# Fitting a helical minibinder to a pentapeptide repeat protein

A surface that mixes exposed valines and leucines with acidic and basic side chains poses an awkward chemical problem. Covering the hydrocarbon is rewarding, but any charge covered along with it gives up water and needs a partner in return. The site considered here, on the strands and loops of a pentapeptide repeat protein from Sediminispirochaeta, is such a surface.

The target sequence is: MISEKQYHCDAQFTQNDMVDMDFTDHTFENCSFSNCRFSELRMAGTAFISCVFETCEFVVTEIQNVSFNDTLFDACKLLGINFTNCNDFGFSPRFKACLMKTVVFNNKNLKSMPFESCEIVDCDFTESDLRDADFSNSFFKGTRFHQCDLRKADFRTARGYEINPITNKIVQARFTLPEAQSFLLFLGIDLGP

The starting design, a 92-residue minibinder, is: MRRRRRRRVMERLMEIFERVMKRRGSSNKEDEEEAYRQIAEILSSLSLSDVKFILKQLLELLEEDGDDEPNKYARKMVKFLLRYYQARRRRR

Predicted starting complex, target first:
């Protein structure tokens, strides 16, 4: 069914429906994908509009020129995924309870996007617009924030972030102690007991 | 059989990277670049699908991360492999 149609609306897909498929120039609108694996398929020009990925896996998946418009990744595993060259028009991926390792968002518009309850490891947000982004309950390790716009972003319940306050815009971003003490690491000071 | 070969290649890559990064406590930029160069030479002899498989295996292994130094260098290697894979794929 998927392989023969270019437009899909209000459909539900489960369990490996996506393996070895060719979604080139397909459009999925208001569709849900549950327990699917997206590691061995072609998606150039694919558009996901108002879709939900629930408990899906993306491992070194080719997403260049893919459109993610108001699309939710819920409880997904994203390993080695590069969003940098996704279609910029309406780019609005939303993340909840995801495991993200080595995921790249260079120079992307992620304003107001949720990254709630995510594990964000070795990711890269360099030069991205993250104004009003929601990082509630997320854990960071080795993730790069460089030249980001983080104004009004919410880190109050986040852990493990290391954000250079000199190279990022952090006005009105929300933090809590003791985690925000990590800002001091970027001042070149010697902290004692 | 093919899975055993891929696994052995992955183990060899990790061993080379660890050895280069750990010699005499050196972790300067020149030693790191040498490790990446040795890794690139090995990868050039592999099919693109083999490179992707190794990358996926390394990413899955790092899900159980510790903070020790070998895992730190392994994370840098994964970033290199991802860029290598993507660049090589574009050349087709």
């Amino acid at each position: 069914m998927i392989s023969e149609k270019q437009y899909h609306c209000d459909a539900q897909f489960t369990q490996n429906d996506m393996v070895d498929m060719d979604f080139t120039d397909h459009t999925f609108e208001n569709c849900s994908f549950s327990n699917c694996r997206f590691s061995e398929l072609r998606m150039a020009g694919t558009a996901f509009i108002s879709c939900v990925f629930e408990t899906c896996e993306f491992v070194v998946t080719e997403i260049q020129n893919v459109s993610f418009n108001d699309t939710l990744f819920d409880a997904c595993k994203l390993l080695g995924i590069n969003f940098t060259n996704c279609n910029d028009f309406g780019f609005s991926p939303r993340f909840k309870a995801c495991l993200m390792k080595t995921v790249v968002f260079n120079n992307k518009n992620l304003k107001s996007m949720p990254f709630e309850s995510c594990e964000i490891v070795d990711c890269d947000f360099t030069e991205s617009d993250l104004r009003d982004a929601d990082f509630s309950n997320s854990f960071f390790k080795g993730t790069r924030f460089h030249q980001c716009d983080l104004r009004k972003a919410d880190f109050r319940t986040a852990r493990g972030y290391e954000i250079n306050p000199i190279t990022n815009k952090i006005v009105q971003a929300r933090f809590t102690l003791p985690e925000a003490q990590s800002f001091l690491l970027f001042l070149g000071i010697d902290l004692g007991p | 059989m093919r899975r055993r070969r891929r696994r052995r290649v992955m183990e060899r890559l990790m061993e080379i990277f660890e050895r280069v990064m750990k010699r005499r406590g050196s972790s300067n930029k020149e030693d790191e670049e040498e490790a990446y160069r040795q890794i690139a030479e090995i990868l050039s002899s592999l099919s693109l699908s083999d490179v992707k498989f190794i990358l996926k295996q390394l990413l899955e292994l790092l899900e159980e991360d510790g903070d020790d130094e070998p895992n730190k260098y392994a994370r840098k290697m994964v970033k290199f492999l991802l860029r290598y894979y993507q660049a090589r794929r574009r050349r087709r």

None of these binders has been made or assayed; structures and outcomes alike are computed. Each variant is compared with the parent sequence, meaning the best design at that point, and all mutations are in the binder.

## K56A, L62Q, E63V and Y85F

The first variant changes K56, L62 and E63 on helix 3 and removes the hydroxyl of Y85 on helix 4. The starting design cannot be placed reliably on the target, so the old residues have no assignable contacts. The modelled interaction gets stronger, and this becomes the parent sequence.

V63 now rests against target L79 and L99, Q62 lies along target K101, and A56 grazes target V59 and V60. F85 covers target V60 and E62. Offering two leucines a valine instead of a carboxylate plausibly helps, though the four mutations cannot be judged separately.

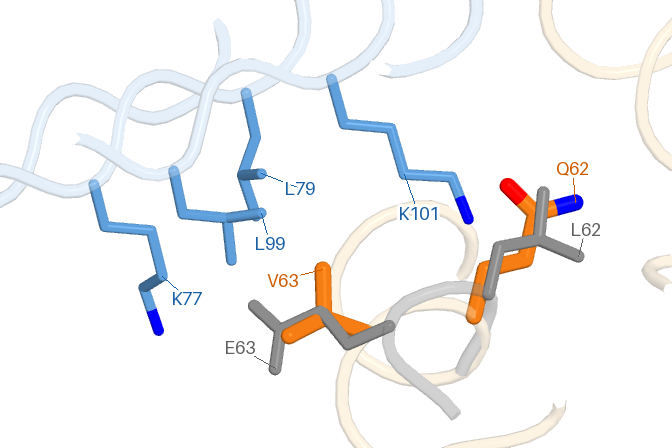
E63V and L62Q, with old side chains in gray and new ones in orange, beside target K77, L79, L99 and K101 in blue. Each close-up shows one of several predicted models, with close polar atoms joined by dashes; only those that persist from model to model count as bonds in the text.

## D67E and R89L

Binder D67 is a loop residue with no regular partner, while R89, on helix 4, lies against target E62 and forms a salt bridge with it. The calculation favors the double mutation, and both changes carry forward.

L89 stays against target E62, binder R92 takes over the salt bridge, and E67 brushes target K141. Arginine may be dispensable at 89 because a neighbor can supply the charge.

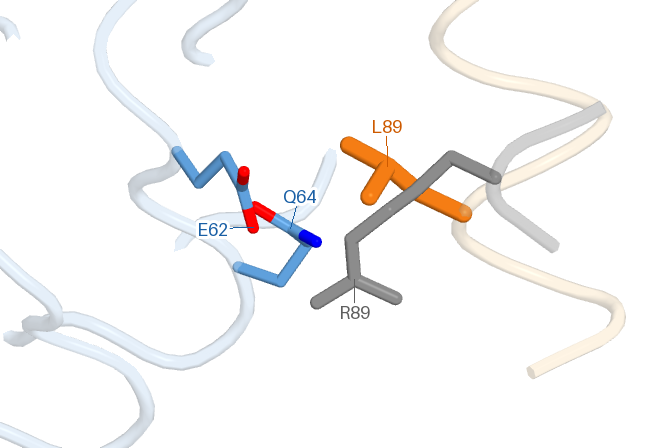
R89L next to target E62 and Q64.

## Y36Q, F53S and Q86S

Neither Y36 on helix 2 nor F53 on helix 3 engages the target consistently, whereas Q86 on helix 4 leans on target N82. Together the mutations are predicted to stabilize the complex, and they join the parent sequence.

S86 hydrogen-bonds to target N82, suggesting that a short hydroxyl side chain suits this spacing. Binder R90 also reaches target N85, and binder E60 no longer sits near the like charge of target E57. Any of these could contribute.

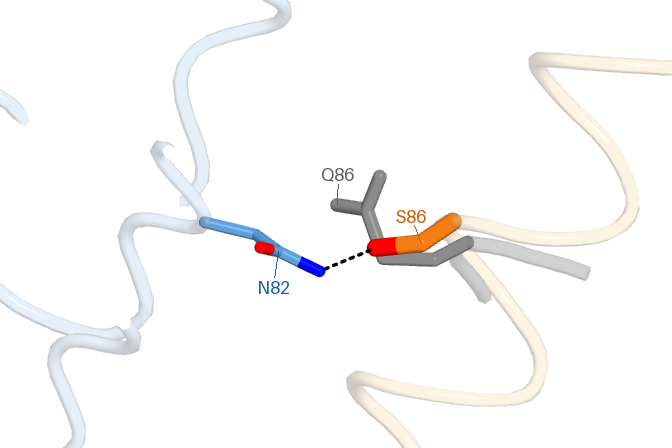
Q86S with target N82.

## K52A

K52, on helix 3, hydrogen-bonds to the backbone of target S39, lies across target V60 and pairs with target E62. With alanine in its place, the modelled interaction gets weaker, so the lysine stays.

A52 keeps only a glancing contact with target V60, and a new backbone hydrogen bond from binder D68 to target K141 does not compensate. Lysine probably suits this spot because it offers both methylenes for the valine and an amine for the polar groups nearby.

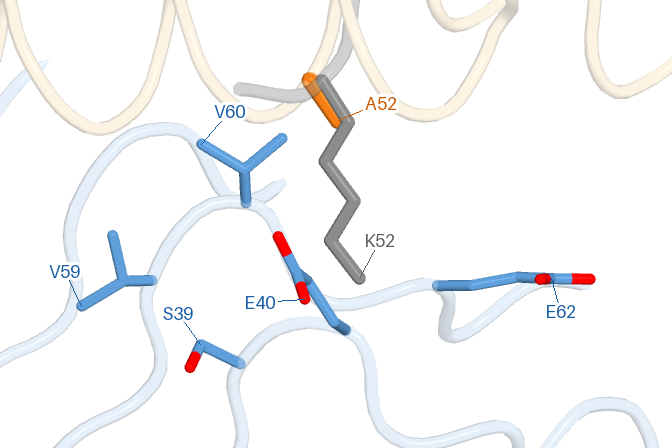
K52A among target S39, E40, V59, V60 and E62.

## R75E, V78I and F85E

All three mutations fall on helix 4, where R75 forms a salt bridge with target D122, V78 meets target T102, and F85 covers target V60 and E62. This variant is strongly disfavored by the calculation and is dropped.

E75 now puts an acid next to target D122, while I78 and E85 only skim target T102 and V60, respectively. Binder K52 loses its hydrogen bond to target S39, and binder K79 and L89 lose their packing against target D122 and E62. Charge repulsion and the missing aromatic ring are both likely costs.

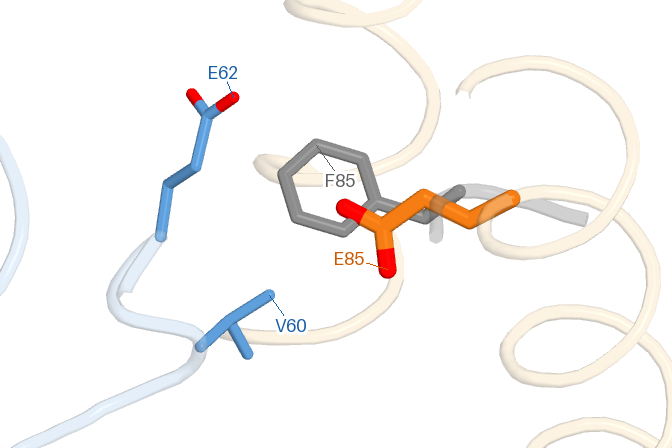
F85E beside target V60 and E62.

## L55V and R75H

L55, on helix 3, sits against target V60, and R75 pairs with target D122. Shortening both is predicted to destabilize the complex severely, and the parent sequence stands.

The binder no longer settles into a trustworthy position, so there are no new contacts to read. Valine may fall short of the hydrophobic contact, and histidine, shorter than arginine and mostly neutral, is unlikely to sustain the salt bridge.

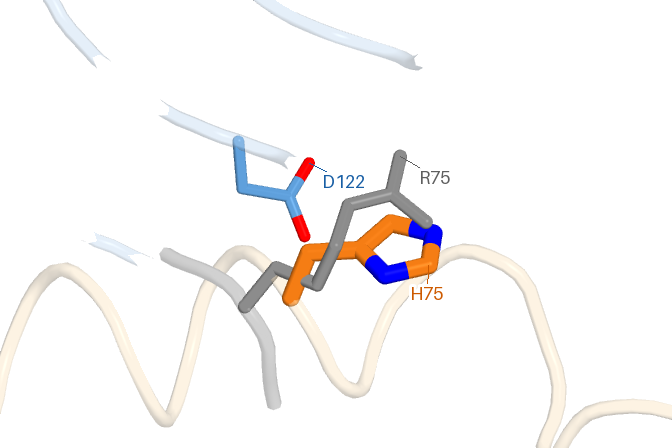
R75H with target D122.

## L55R, P70L and L82M

Here L55, the neighbor of target V60, changes along with P70, a loop residue without lasting target contact, and L82, which lies over target G80 from helix 4. The modelled interaction gets much weaker, and none of the mutations is kept.

Again the binding geometry is uncertain. A charged side chain against target V60 is a reasonable suspect, but losing the proline could also loosen the loop, and a flexible methionine may fit less well over the glycine.

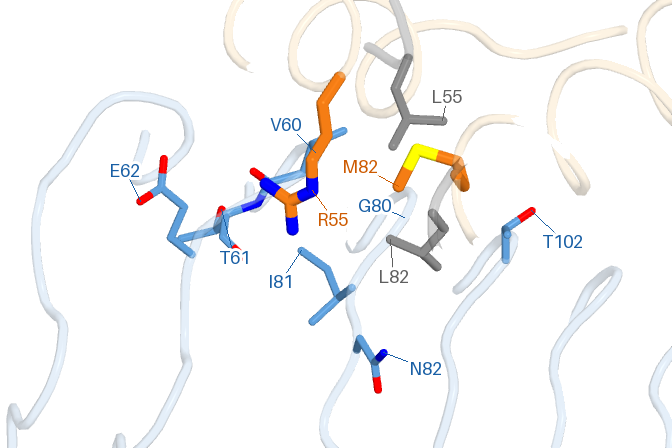
L82M and L55R, with the variant laid onto the earlier design's pose, near target V60, E62, G80, N82 and T102.

## Q62T and R75T

Threonine replaces both binder Q62, which lies along target K101, and R75, the partner of target D122. The calculation disfavors the pair, leaving the parent sequence as it is.

Each threonine still touches the same target residue, but the salt bridge from position 75 is gone, as is the contact of binder R90 with target N85. The missing charge is the simplest explanation, although Q62T may share responsibility.

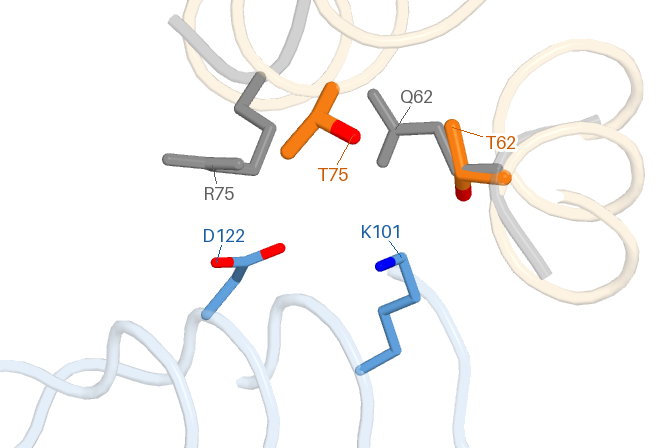
R75T and Q62T beside target K101 and D122.

## V78A

This mutation trims two methyl groups from binder V78, which rests on target T102. It is predicted to stabilize the complex, and A78 enters the parent sequence.

The contacts do not explain why. A78 hardly reaches target T102, binder R90 leaves target N85, and binder R75 comes near the like charge of target K141. Perhaps the smaller side chain lets helix 4 seat more comfortably.

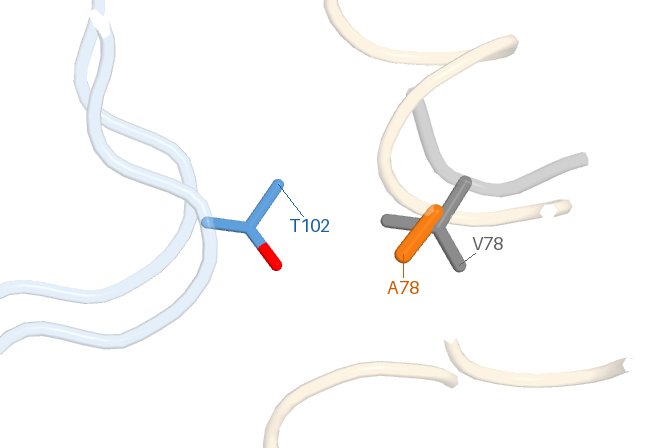
V78A next to target T102.

## L89H

Binder L89, lying against target E62, becomes histidine. The modelled interaction weakens, so leucine is retained.

H89 actually adds contacts, hydrogen-bonding to target E62 and touching both it and target Q64. One possibility is that the hydrogen bond does not repay the cost of stripping water from a polar ring.

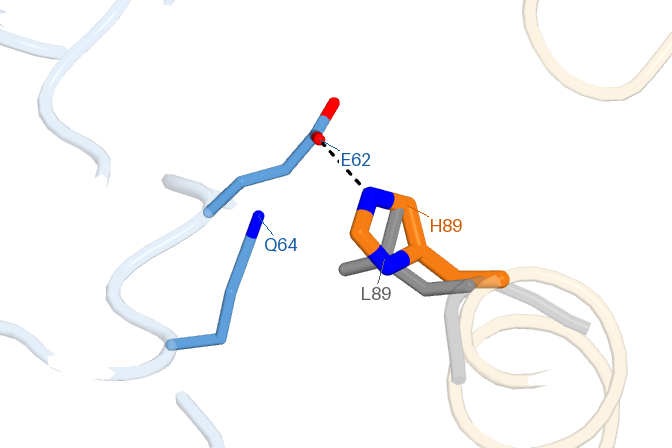
L89H with target E62 and Q64.

## K72P

K72, on helix 4, has no persistent contact with the target. The calculation is essentially indifferent to proline here, and the parent sequence keeps its lysine.

P72 finds no partner either. Proline usually disrupts a helix, but this position is near the start of one, where it is often tolerated.

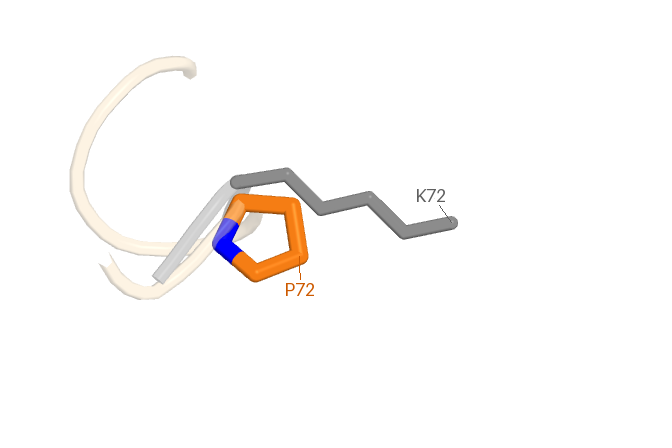
K72P, with no target residue close enough to be drawn.

## A56Y and R75K

A56, in light contact with target V59 and V60, becomes tyrosine. R75, paired with target D122 and close to target K141, becomes lysine. A large destabilization is predicted, and the variant is set aside.

K75 preserves the salt bridge and Y56 presses against target V59. Binder L59, K79 and R83 even gain contacts with target T102, D122 and D124, respectively. However, binder V63 comes away from target L79 and L99. The bulky ring may lever helix 3 off that patch, though a cost from lysine cannot be excluded.

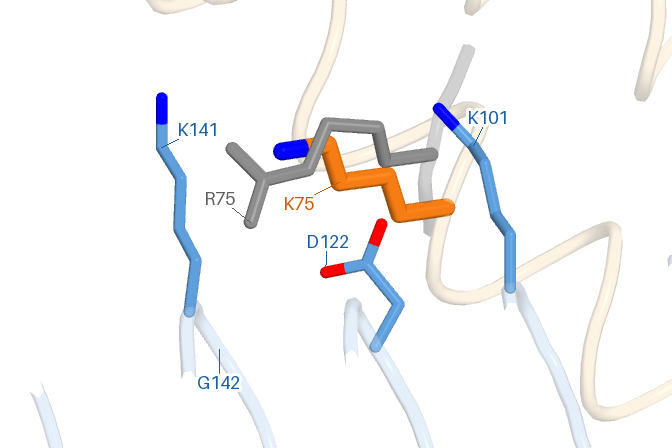
R75K among target K101, D122, K141 and G142.

## L55A and K79I

L55 contacts target V60, while K79, on helix 4, forms a salt bridge with target D122 and a hydrogen bond to the backbone of target G142. The calculation heavily disfavors this variant, and both residues stay as they were.

No dependable placement of the binder emerges. Alanine removes most of the leucine's hydrophobic surface, and isoleucine can make neither of the lysine's polar interactions, so both helices probably lose their footing.

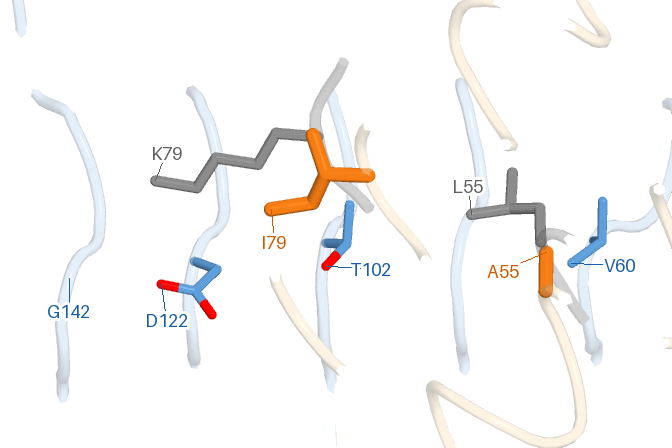
K79I and L55A with target V60, T102, D122 and G142.

## A56E, E60D, A78G and L89E

In the parent sequence, A56 grazes target V59 and V60, and E60 lies on target V59 while pairing with target K77. A78 skims target T102, and L89 meets target E62. With all four mutated, the modelled interaction is far weaker, and nothing carries forward.

E56 and E89 land near target E40 and E62, acid against acid. D60 has lost the salt bridge and only brushes target L79, while G78 stays in faint contact with target T102. Binder K52 loses its salt bridge and V63 leaves target L99, despite new contacts for binder K52, L59 and R83. Repulsion is a likely cause, and glycine may also weaken helix 4.

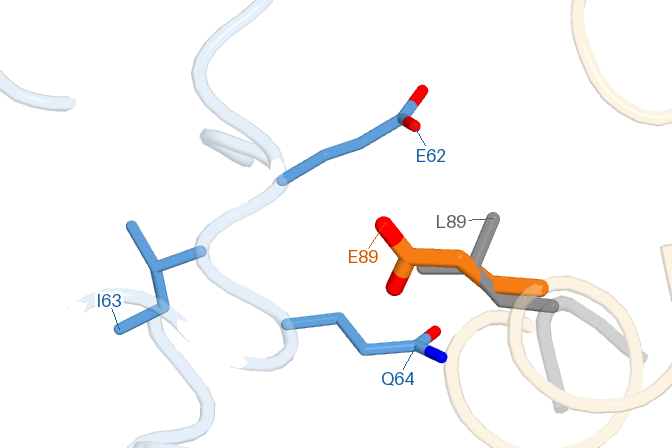
L89E beside target E62, I63 and Q64.

## D68E and F85Y

Binder D68, a loop residue with no stable partner, gains a methylene, and F85, over target V60 and E62, regains its original hydroxyl. The variant is favored by the calculation, and both mutations are kept.

Y85 holds its ring against target V60 and hydrogen-bonds to target E62, while E68 remains unengaged. Tyrosine is therefore the likelier contributor, although it is not tested alone. Y85F may simply have been a passenger in the first variant.

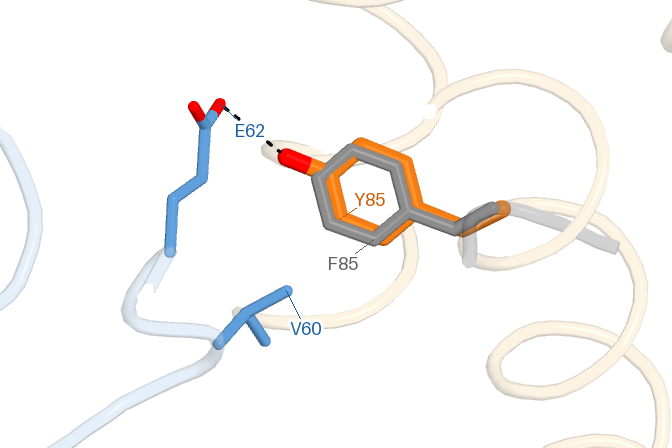
F85Y next to target V60 and E62.

## What the predictions favor on this target

The last variant is the best overall, with a far stronger modelled interaction than the starting design and a confidently predicted interface.

Its sequence is: MRRRRRRRVMERLMEIFERVMKRRGSSNKEDEEEAQRQIAEILSSLSLSDVKSILAQLLELQVEDGEEEPNKYARKMAKFLLRYYSARLRRR

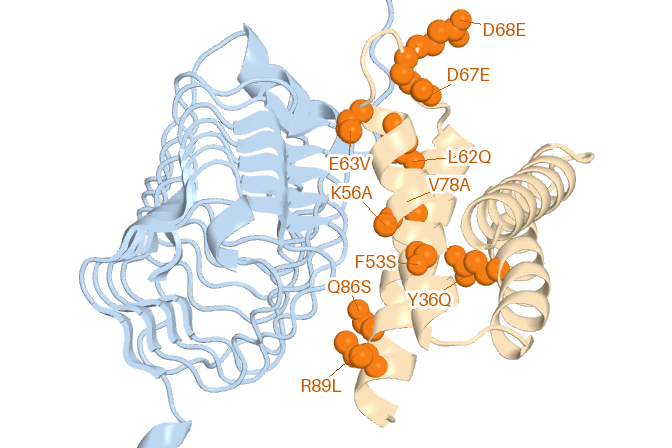
The whole final complex, with the target in pale blue, the binder in pale orange and the side chains that differ from the start as orange spheres.

Helices 3 and 4 carry the interface, and the predictions favor aliphatic side chains over the target's nonpolar patches. Binder L55 sits on target V60, L59 on target L79, V63 on target L79 and L99, and L82 over target G80 and T102. Every variant that replaces L55 loses a defined binding geometry, though each also carries other mutations.

Around this core, the favored side chains match the target's polar groups. Binder K52 reaches the backbone of target S39 while touching target V60, and R75 pairs with target D122; no variant lacking that arginine is favored, although it never changes alone. In the final model, binder E60, E69 and R92 form salt bridges with target R37, K141 and E62, respectively, Q62 lies along target K101, and S86 hydrogen-bonds to target N82. The predictions also prefer alanine to valine at binder position 78 and leucine to histidine at 89, and they point to an aromatic ring at 85, probably best with a hydroxyl for target E62.

They argue against placing acids beside target E40, E62 or D122, shortening binder K52, shrinking or charging binder L55, and probably adding bulk at binder position 56. Extra polar contacts appear to be a poor trade when they come at the expense of the hydrophobic core.